Substitutions in a nanobody against a phage-related protein

The target is a phage-related protein: MDDDEDIIEIPLRPLVWMGDSLKNIRSFPEDVRASLGYSLQLVQAGETPMDAKLFKGVGSSVYEIVKRYDTDTYRAVYAVKIGEKIYVLHVFQKKSKQGIKTPQADVDLIKQRYKDAVAREKQQ

The starting nanobody, numbered sequentially along its chain: QVQLVESGGGLVQPRGSLRLSCAASGFTISGYPMSWYRQAPGKEREMVSTIDQWEFYRNYSDSVKGRFTISRDNAKNTVYLHMNSLKPEDTAVYYCNAIGEKDAPWGQGTQVTVSS

The two are predicted to dock like this:
């Protein structure tokens, strides 16, 4: 066992909500909000949640958490290698009728917010 | 100096109510999940309740759910535990903790005694 001392508490990396991401997650059903919150805490602790997958085409180490609820999915896209913080770039609901792919408007927003997060880290 | 100070405990009759407070200083609780624990004489410290940093969820041990409510006021840097329908088995020293804040020591706790 590697814990011969007192219980070691793993530090949580700070998390930044870009744009309206926090507002959006607060509008979700309670069960979805709780599930996404738990997954984001795992990310803050340095873990990759089981329901997260790589989100390609935006930047380095960008991931998407996908939660299914009723017939829709609820998604949180985040970056883990922009400085020392976790950046939640976009949070959105995807209706079942919209197919499998992330709509281009959401992709474009994620790309812009990735750039914004990088710029924010340089100003620190 | 990072510090957590619990208060609001006391002697109460069964079925009574108490509100515990946990004031944090030296850090801002808004970034951390916060928890209440309790320790009765001769027993291990046990989790009572947790609230996440965004108030997306709250967890309660089976022994207290439906009776206790955790809340937070980030503007006052304070966490609360509202305890209703108290039972003698709730008698313990109650502590708060900031999950993931490595420098946050345990405080002195606040004694809750429910008369039998």
């Amino acid at each position: 066992m590697d814990d011969d001392e007192d219980i070691i508490e793993i530090p949580l990396r700070p998390l930044v909500w870009m744009g309206d991401s926090l507002k959006n997650i607060r509008s979700f059903p309670e069960d979805v909000r709780a599930s996404l919150g738990y997954s984001l805490q795992l990310v803050q602790a340095g873990e990759t949640p089981m329901d997260a997958k790589l989100f390609k085409g935006v930047g380095s180490s960008v991931y998407e958490i996908v939660k299914r609820y009723d017939t829709d999915t609820y998604r949180a896209v985040y970056a883990v290698k922009i400085g020392e913080k976790i950046y939640v770039l976009h949070v959105f609901q995807k209706k079942s009728k919209q197919g499998i792919k992330t709509p281009q408007a959401d992709v474009d927003l994620i790309k812009q917010r990735y750039k914004d997060a990088v710029a924010r880290e340089k100003q620190q | 100096q990072v510090q957590l100070v619990e208060s609001g405990g006391g002697l109460v009759q069964p079925r009574g109510s108490l509100r515990l407070s946990c004031a944090a200083s030296g850090f801002t609780i808004s970034g951390y999940p916060m928890s209440w624990y309790r320790q009765a004489p001769g027993k291990e410290r046990e989790m009572v309740s947790t609230i996440d940093q965004w108030e997306f969820y709250r967890n309660y041990s089976d022994s207290v759910k439906g009776r206790f409510t955790i809340s937070r006021d980030n503007a006052k840097n304070t966490v609360y535990l509202h305890m209703n329908s108290l039972k003698p088995e709730d008698t313990a020293v109650y502590y708060c903790n900031a999950i993931g804040e490595k420098d946050a020591p345990w405080g002195q706790g606040t004694q809750v005694t429910v008369s039998s």

All structures and outcomes here are computed rather than measured, and real binding may differ.

In round 1, the binder bearing Phe56Tyr and Glu101Gln is predicted to fall far short of the incumbent, the starting design. Phe56, in CDR2, sits against target Trp17, Leu22, Ile25, Arg33 and Gly37, while Glu101, in CDR3, only grazes target Glu9. The variant cannot be placed reliably. A hydroxyl may be unwelcome in that largely hydrophobic patch, but either substitution could be responsible.

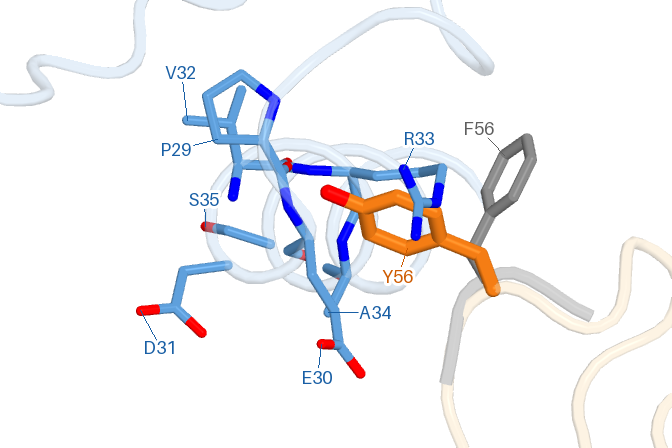
Phe56Tyr on the earlier pose near target Arg33 and Ala34, with the old side chain gray, the new one orange and target residues blue. The close-ups each come from a single predicted structure, whose polar contacts are dashed; some don't hold up in repeat predictions, and the text doesn't count them.

Round 2 assesses Gly100Ala, and the binder is predicted to underperform the incumbent. The backbone of this CDR3 glycine hydrogen-bonds to target Glu9, whereas alanine rests against target Ile8. The binder shifts, taking its Pro33 off target Leu12 and its Tyr57 off target Tyr38. Even a methyl group seems enough to reseat the loop.

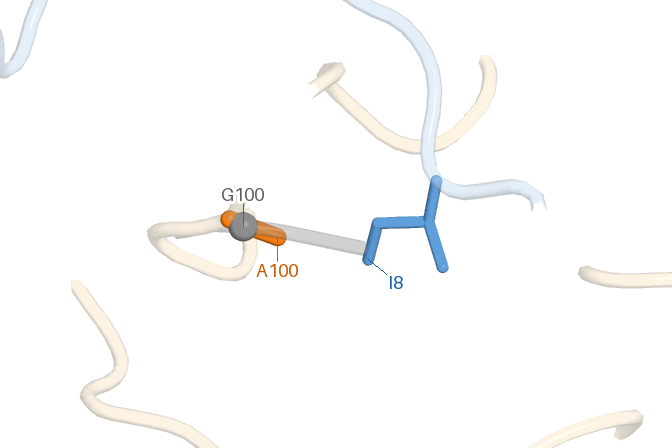
Gly100Ala beside target Ile8, with the old binder laid onto the new pose.

I'd call Asp52Glu with Lys102His, in round 3, a heavy loser for predicted binding. Asp52 in CDR2 only brushes target Gln41, and Lys102 in CDR3 only skims target Glu9 and Pro11. Such marginal contacts do not explain why the variant has no convincing binding mode.

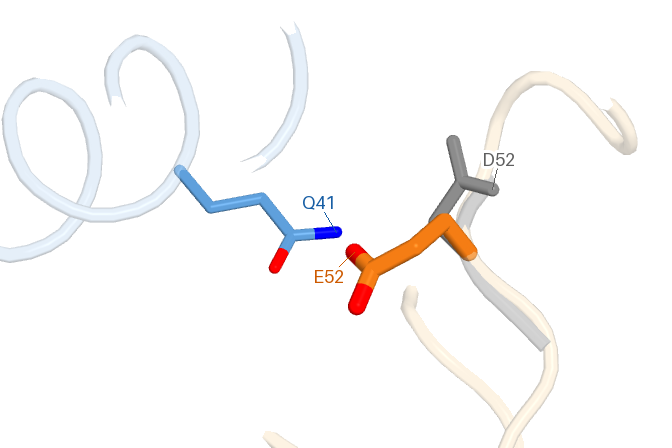
Asp52Glu on the earlier pose, beside target Gln41.

For Asp52Tyr, in round 4, the model expects binding to fall sharply. Again there is no dependable placement, so position 52 is sensitive on its own despite its faint contact with target Gln41. Perhaps the short aspartate supports the CDR2 turn in a way that larger side chains cannot.

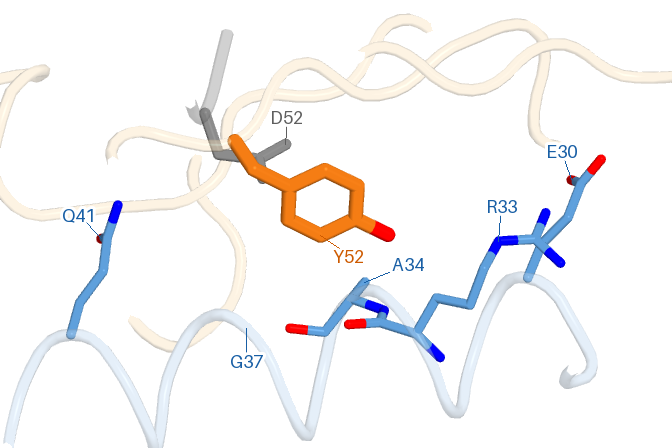
Asp52Tyr with target Arg33, Ala34, Gly37 and Gln41.

In round 5, the binder bearing Gln53Leu and Trp54Glu is predicted to do far worse than the incumbent. In CDR2, Gln53 hydrogen-bonds to target Gln41 and Gln44. Trp54 lies across target Leu15, Trp17, Gly37, Leu40, Gln41 and Gln44, with a backbone hydrogen bond to target Arg26. The variant docks uncertainly, and both substitutions are suspects: one removes an amide, and the other brings charge to a hydrophobic surface.

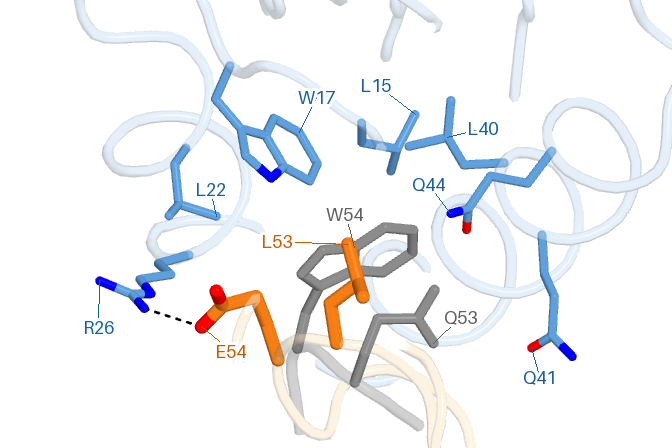
Gln53Leu and Trp54Glu with target Leu15, Trp17, Leu40, Gln41 and Gln44.

Round 6 assesses Asn97Ser, and the binder is expected to perform like the incumbent. This CDR3 asparagine is only just within reach of target Glu9, and serine makes no consistent contact, so little seems to be at stake. Asn97 stays.

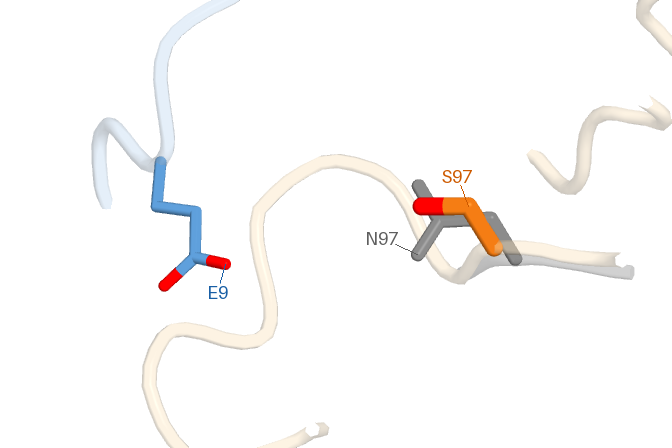
Asn97Ser near target Glu9.

I'd call Trp54Phe with Gly100Pro, in round 7, a large predicted loss. The model finds no settled complex. Phenylalanine offers less ring to the surface around target Trp17, while proline constrains the backbone that bonded to target Glu9 and removes its NH. This pair cannot tell us which matters more.

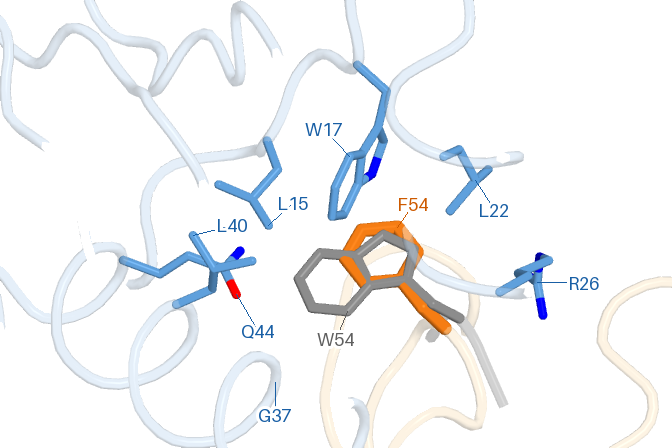
Trp54Phe with target Leu15, Trp17, Leu22 and Leu40.

For Trp54Phe alone, in round 8, the model expects binding to drop steeply. This substitution is thus enough to leave the binder without a credible pose. The site around target Leu15, Trp17 and Leu40 apparently needs more than aromaticity, possibly the indole's shape or its ring NH.

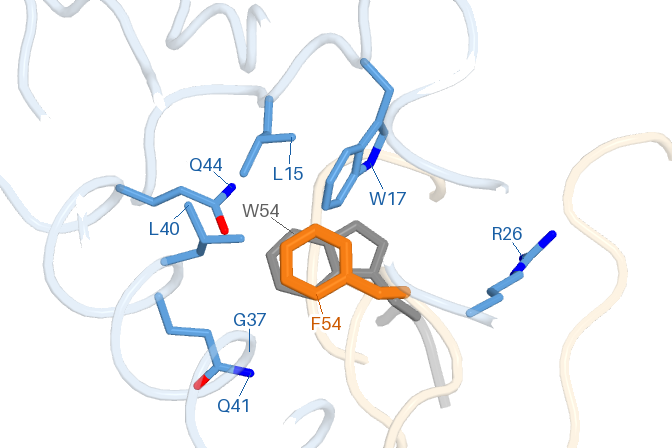
Trp54Phe with target Leu15, Trp17, Leu40, Gln41 and Gln44.

In round 9, the binder bearing Pro33Asp and Phe56Arg is predicted to trail the incumbent badly. Pro33 in CDR1 rests on target Leu12, and Phe56 occupies the patch around target Ile25. Both nonpolar contacts acquire a charge, and no trustworthy pose remains. Burying those charges is probably costly, and target Arg33 may repel the arginine, though the effects cannot be separated.

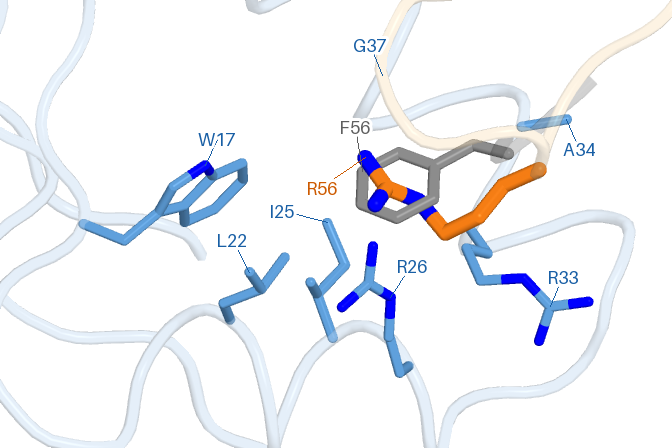
Phe56Arg on the earlier pose, with target Trp17, Ile25, Arg26 and Arg33.

Round 10 assesses Tyr57Met, and predicted binding is about level with the incumbent's. The CDR2 tyrosine lies along a target helix at Ala34, Tyr38 and Gln41, and hydrogen-bonds to Gln41. Methionine keeps only the Ala34 contact, suggesting that the others bring little net benefit. Tyr57 is retained.

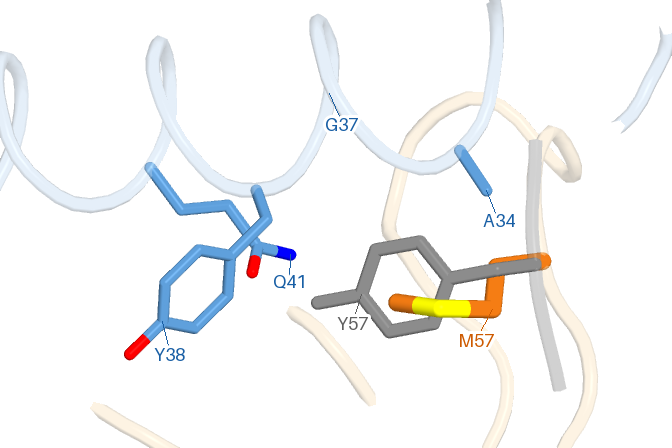
Tyr57Met with target Ala34, Gly37, Tyr38 and Gln41.

I'd call Ile99Arg, in round 11, a winner for predicted binding, and it is carried forward. At this CDR3 position, both side chains merely graze target Glu9 and Leu12, so the contacts do not explain the gain. My guess is attraction between arginine and the target's acidic N-terminal stretch.

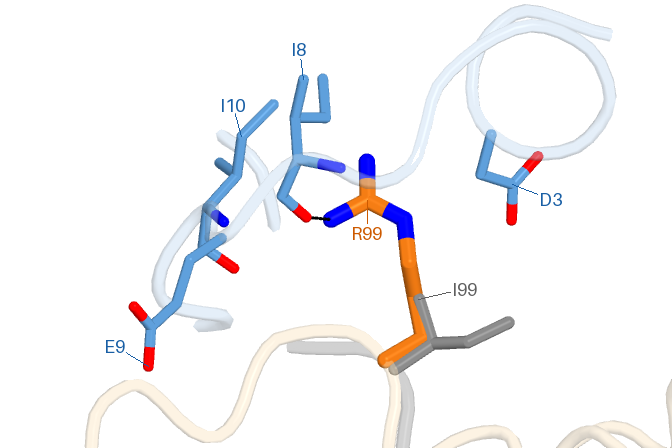
Ile99Arg with target Asp3, Ile8, Glu9 and Ile10.

For Tyr57Met in round 12, now alongside Arg99, the model expects binding to hold. Methionine again keeps target Ala34 while giving up the packing and hydrogen bond with target Gln41, so that bond looks dispensable here too. The incumbent is unchanged.

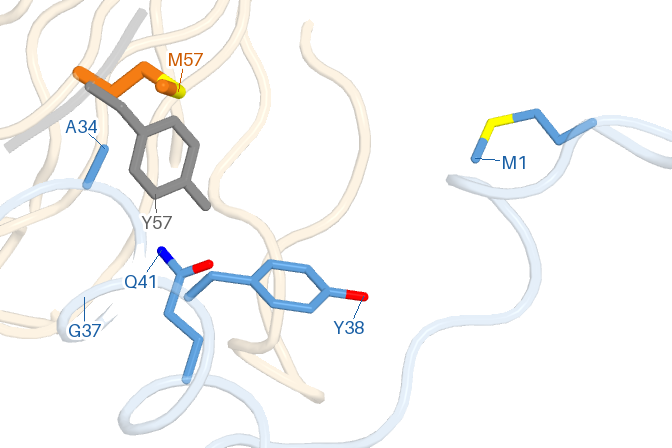
Tyr57Met with target Met1, Ala34, Tyr38 and Gln41.

In round 13, the binder bearing Trp54Thr is predicted to underperform the incumbent by a wide margin. Tryptophan's broad contact around target Leu15, Trp17 and Leu40 gives way to an ill-defined complex. A short, branched side chain presumably cannot stand in for a flat ring here.

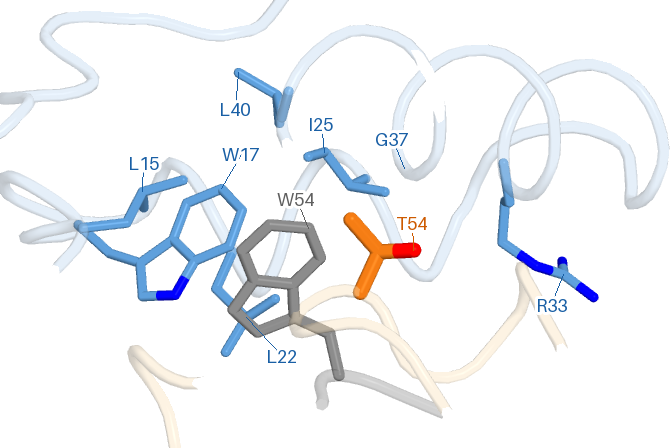
Trp54Thr with target Leu15, Trp17, Leu22 and Leu40.

Round 14 assesses Phe56Leu, and the binder is predicted to roughly match the incumbent. Leucine loses target Trp17, Leu22 and Gly37 but nestles against Ile25, Arg26 and Arg33, adding a backbone hydrogen bond to that last residue. Hydrophobic bulk appears to matter more than aromaticity at this position. Phe56 stays.

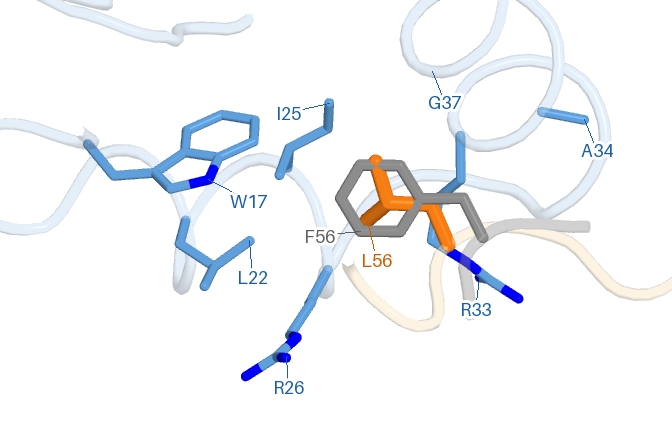
Phe56Leu with target Trp17, Ile25, Arg26 and Arg33.

I'd call Tyr57Phe, in round 15, a predicted winner, and it joins Arg99 in the incumbent. Without its hydroxyl, the ring leaves target Gln41 and lies against Ala34, Gly37 and Tyr38. The binder's Arg99 now hydrogen-bonds to target Gln41 and leans on target Leu12, while its Phe56 reaches target Arg26. The small alanine and glycine probably leave a flat helical face that suits a plain ring.

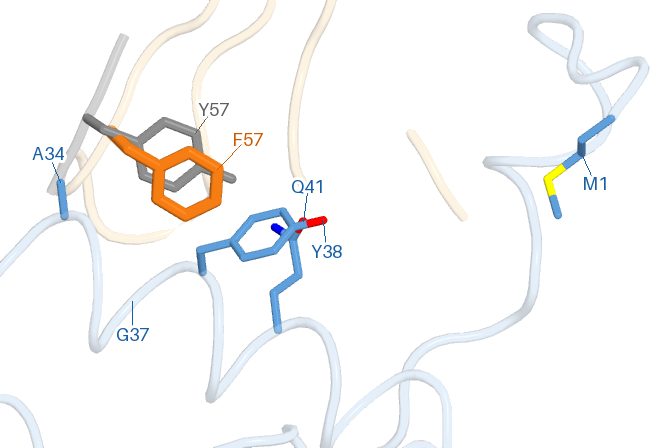
Tyr57Phe with target Ala34, Gly37, Tyr38 and Gln41.

For Trp54His with Asp103Gln, in round 16, the model expects binding to rise, and both are kept. Tryptophan covered target Leu15, Trp17, Gly37, Leu40 and Gln44; histidine sits against Trp17 and Leu22 and hydrogen-bonds to Trp17. In CDR3, Asp103 had no regular partner, and Gln103 just brushes target Glu9.

The binder also moves. Its Gln53 loses hydrogen bonds to target Gln41 and Gln44, and its Arg99 loses the one to Gln41. In exchange, framework Tyr37 meets target Glu9, and the binder's Gly100 and Glu101 bond main chain to main chain with target Leu12. Histidine shares a flat, NH-bearing ring with tryptophan, which may distinguish it from phenylalanine, threonine and glutamate. Removing a negative charge near target Glu9 could also help, so neither substitution gets sole credit.

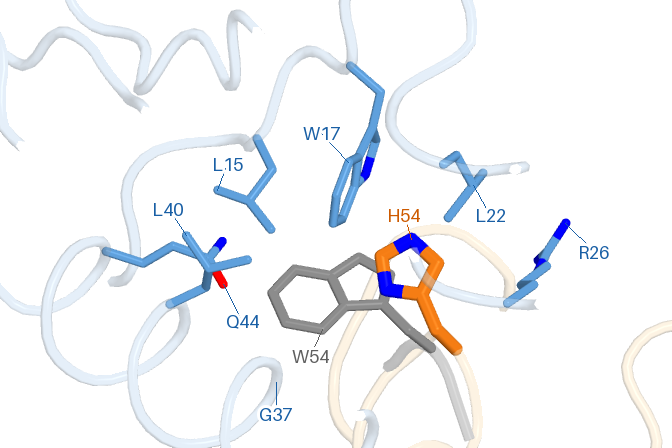
Trp54His with target Leu15, Trp17, Leu22 and Leu40.

In round 17, the binder bearing Glu101His is predicted to fare far worse than the incumbent and is dropped. Glu101 rests on target Pro14 and pairs with the backbone of Leu12, whereas histidine makes no lasting contact. The binder also loses Tyr37's packing against target Glu9, Arg99's hydrogen bond to the target Ile10 backbone, and Gly100's pairing with target Leu12. I infer that these contacts depend on one another.

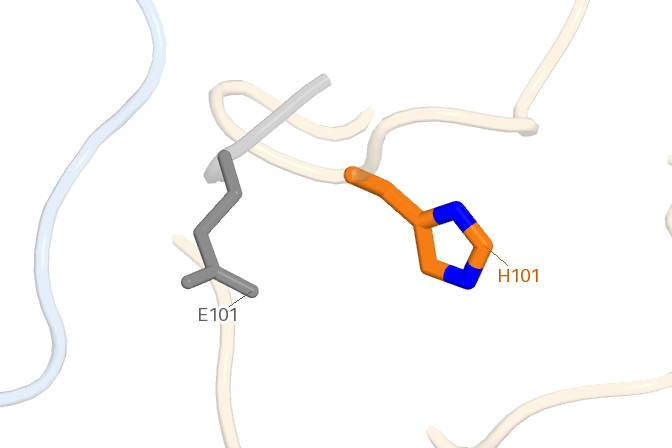
Glu101His, with the old binder laid onto the new pose.

The best design overall carries Trp54His, Tyr57Phe, Ile99Arg and Asp103Gln, and is predicted to bind far better than the start, with a confidently modelled interface: QVQLVESGGGLVQPRGSLRLSCAASGFTISGYPMSWYRQAPGKEREMVSTIDQHEFFRNYSDSVKGRFTISRDNAKNTVYLHMNSLKPEDTAVYYCNARGEKQAPWGQGTQVTVSS

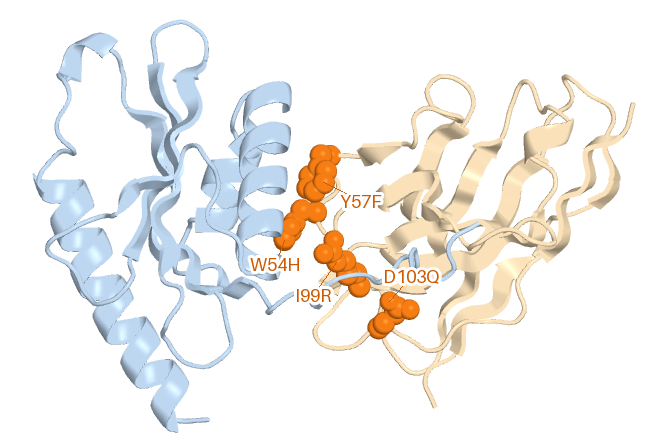
The final complex, with the target pale blue, the binder pale orange and side chains that differ from the start as orange spheres.

The predictions favor a binder that sets CDR2 against the target's helices and Trp17. Binder position 54 seems to want a ring that can hydrogen-bond: tryptophan, or histidine as tested with Gln103. Position 56 suits a hydrophobic side chain, phenylalanine or leucine, against target Ile25 and Arg33. Position 57 does best with phenylalanine over target Ala34, Gly37 and Tyr38.

They also favor CDR3 running along the target loop from Glu9 to Pro14. In the final model, the binder's Arg99 forms a salt bridge with target Glu9 and bonds to the Ile10 backbone, while its Gly100 and Glu101 pair with the backbone of target Leu12. Binder Pro33 adds packing against that leucine, and framework Tyr37 hydrogen-bonds to target Glu9.

On the binder, the predictions argue against phenylalanine or threonine at 54, enlarging Asp52, adding a side chain at 100, and histidine at 101. Charges at 33, 54 or 56 and a hydroxyl at 56 also look unfavorable, though that evidence comes only from paired substitutions.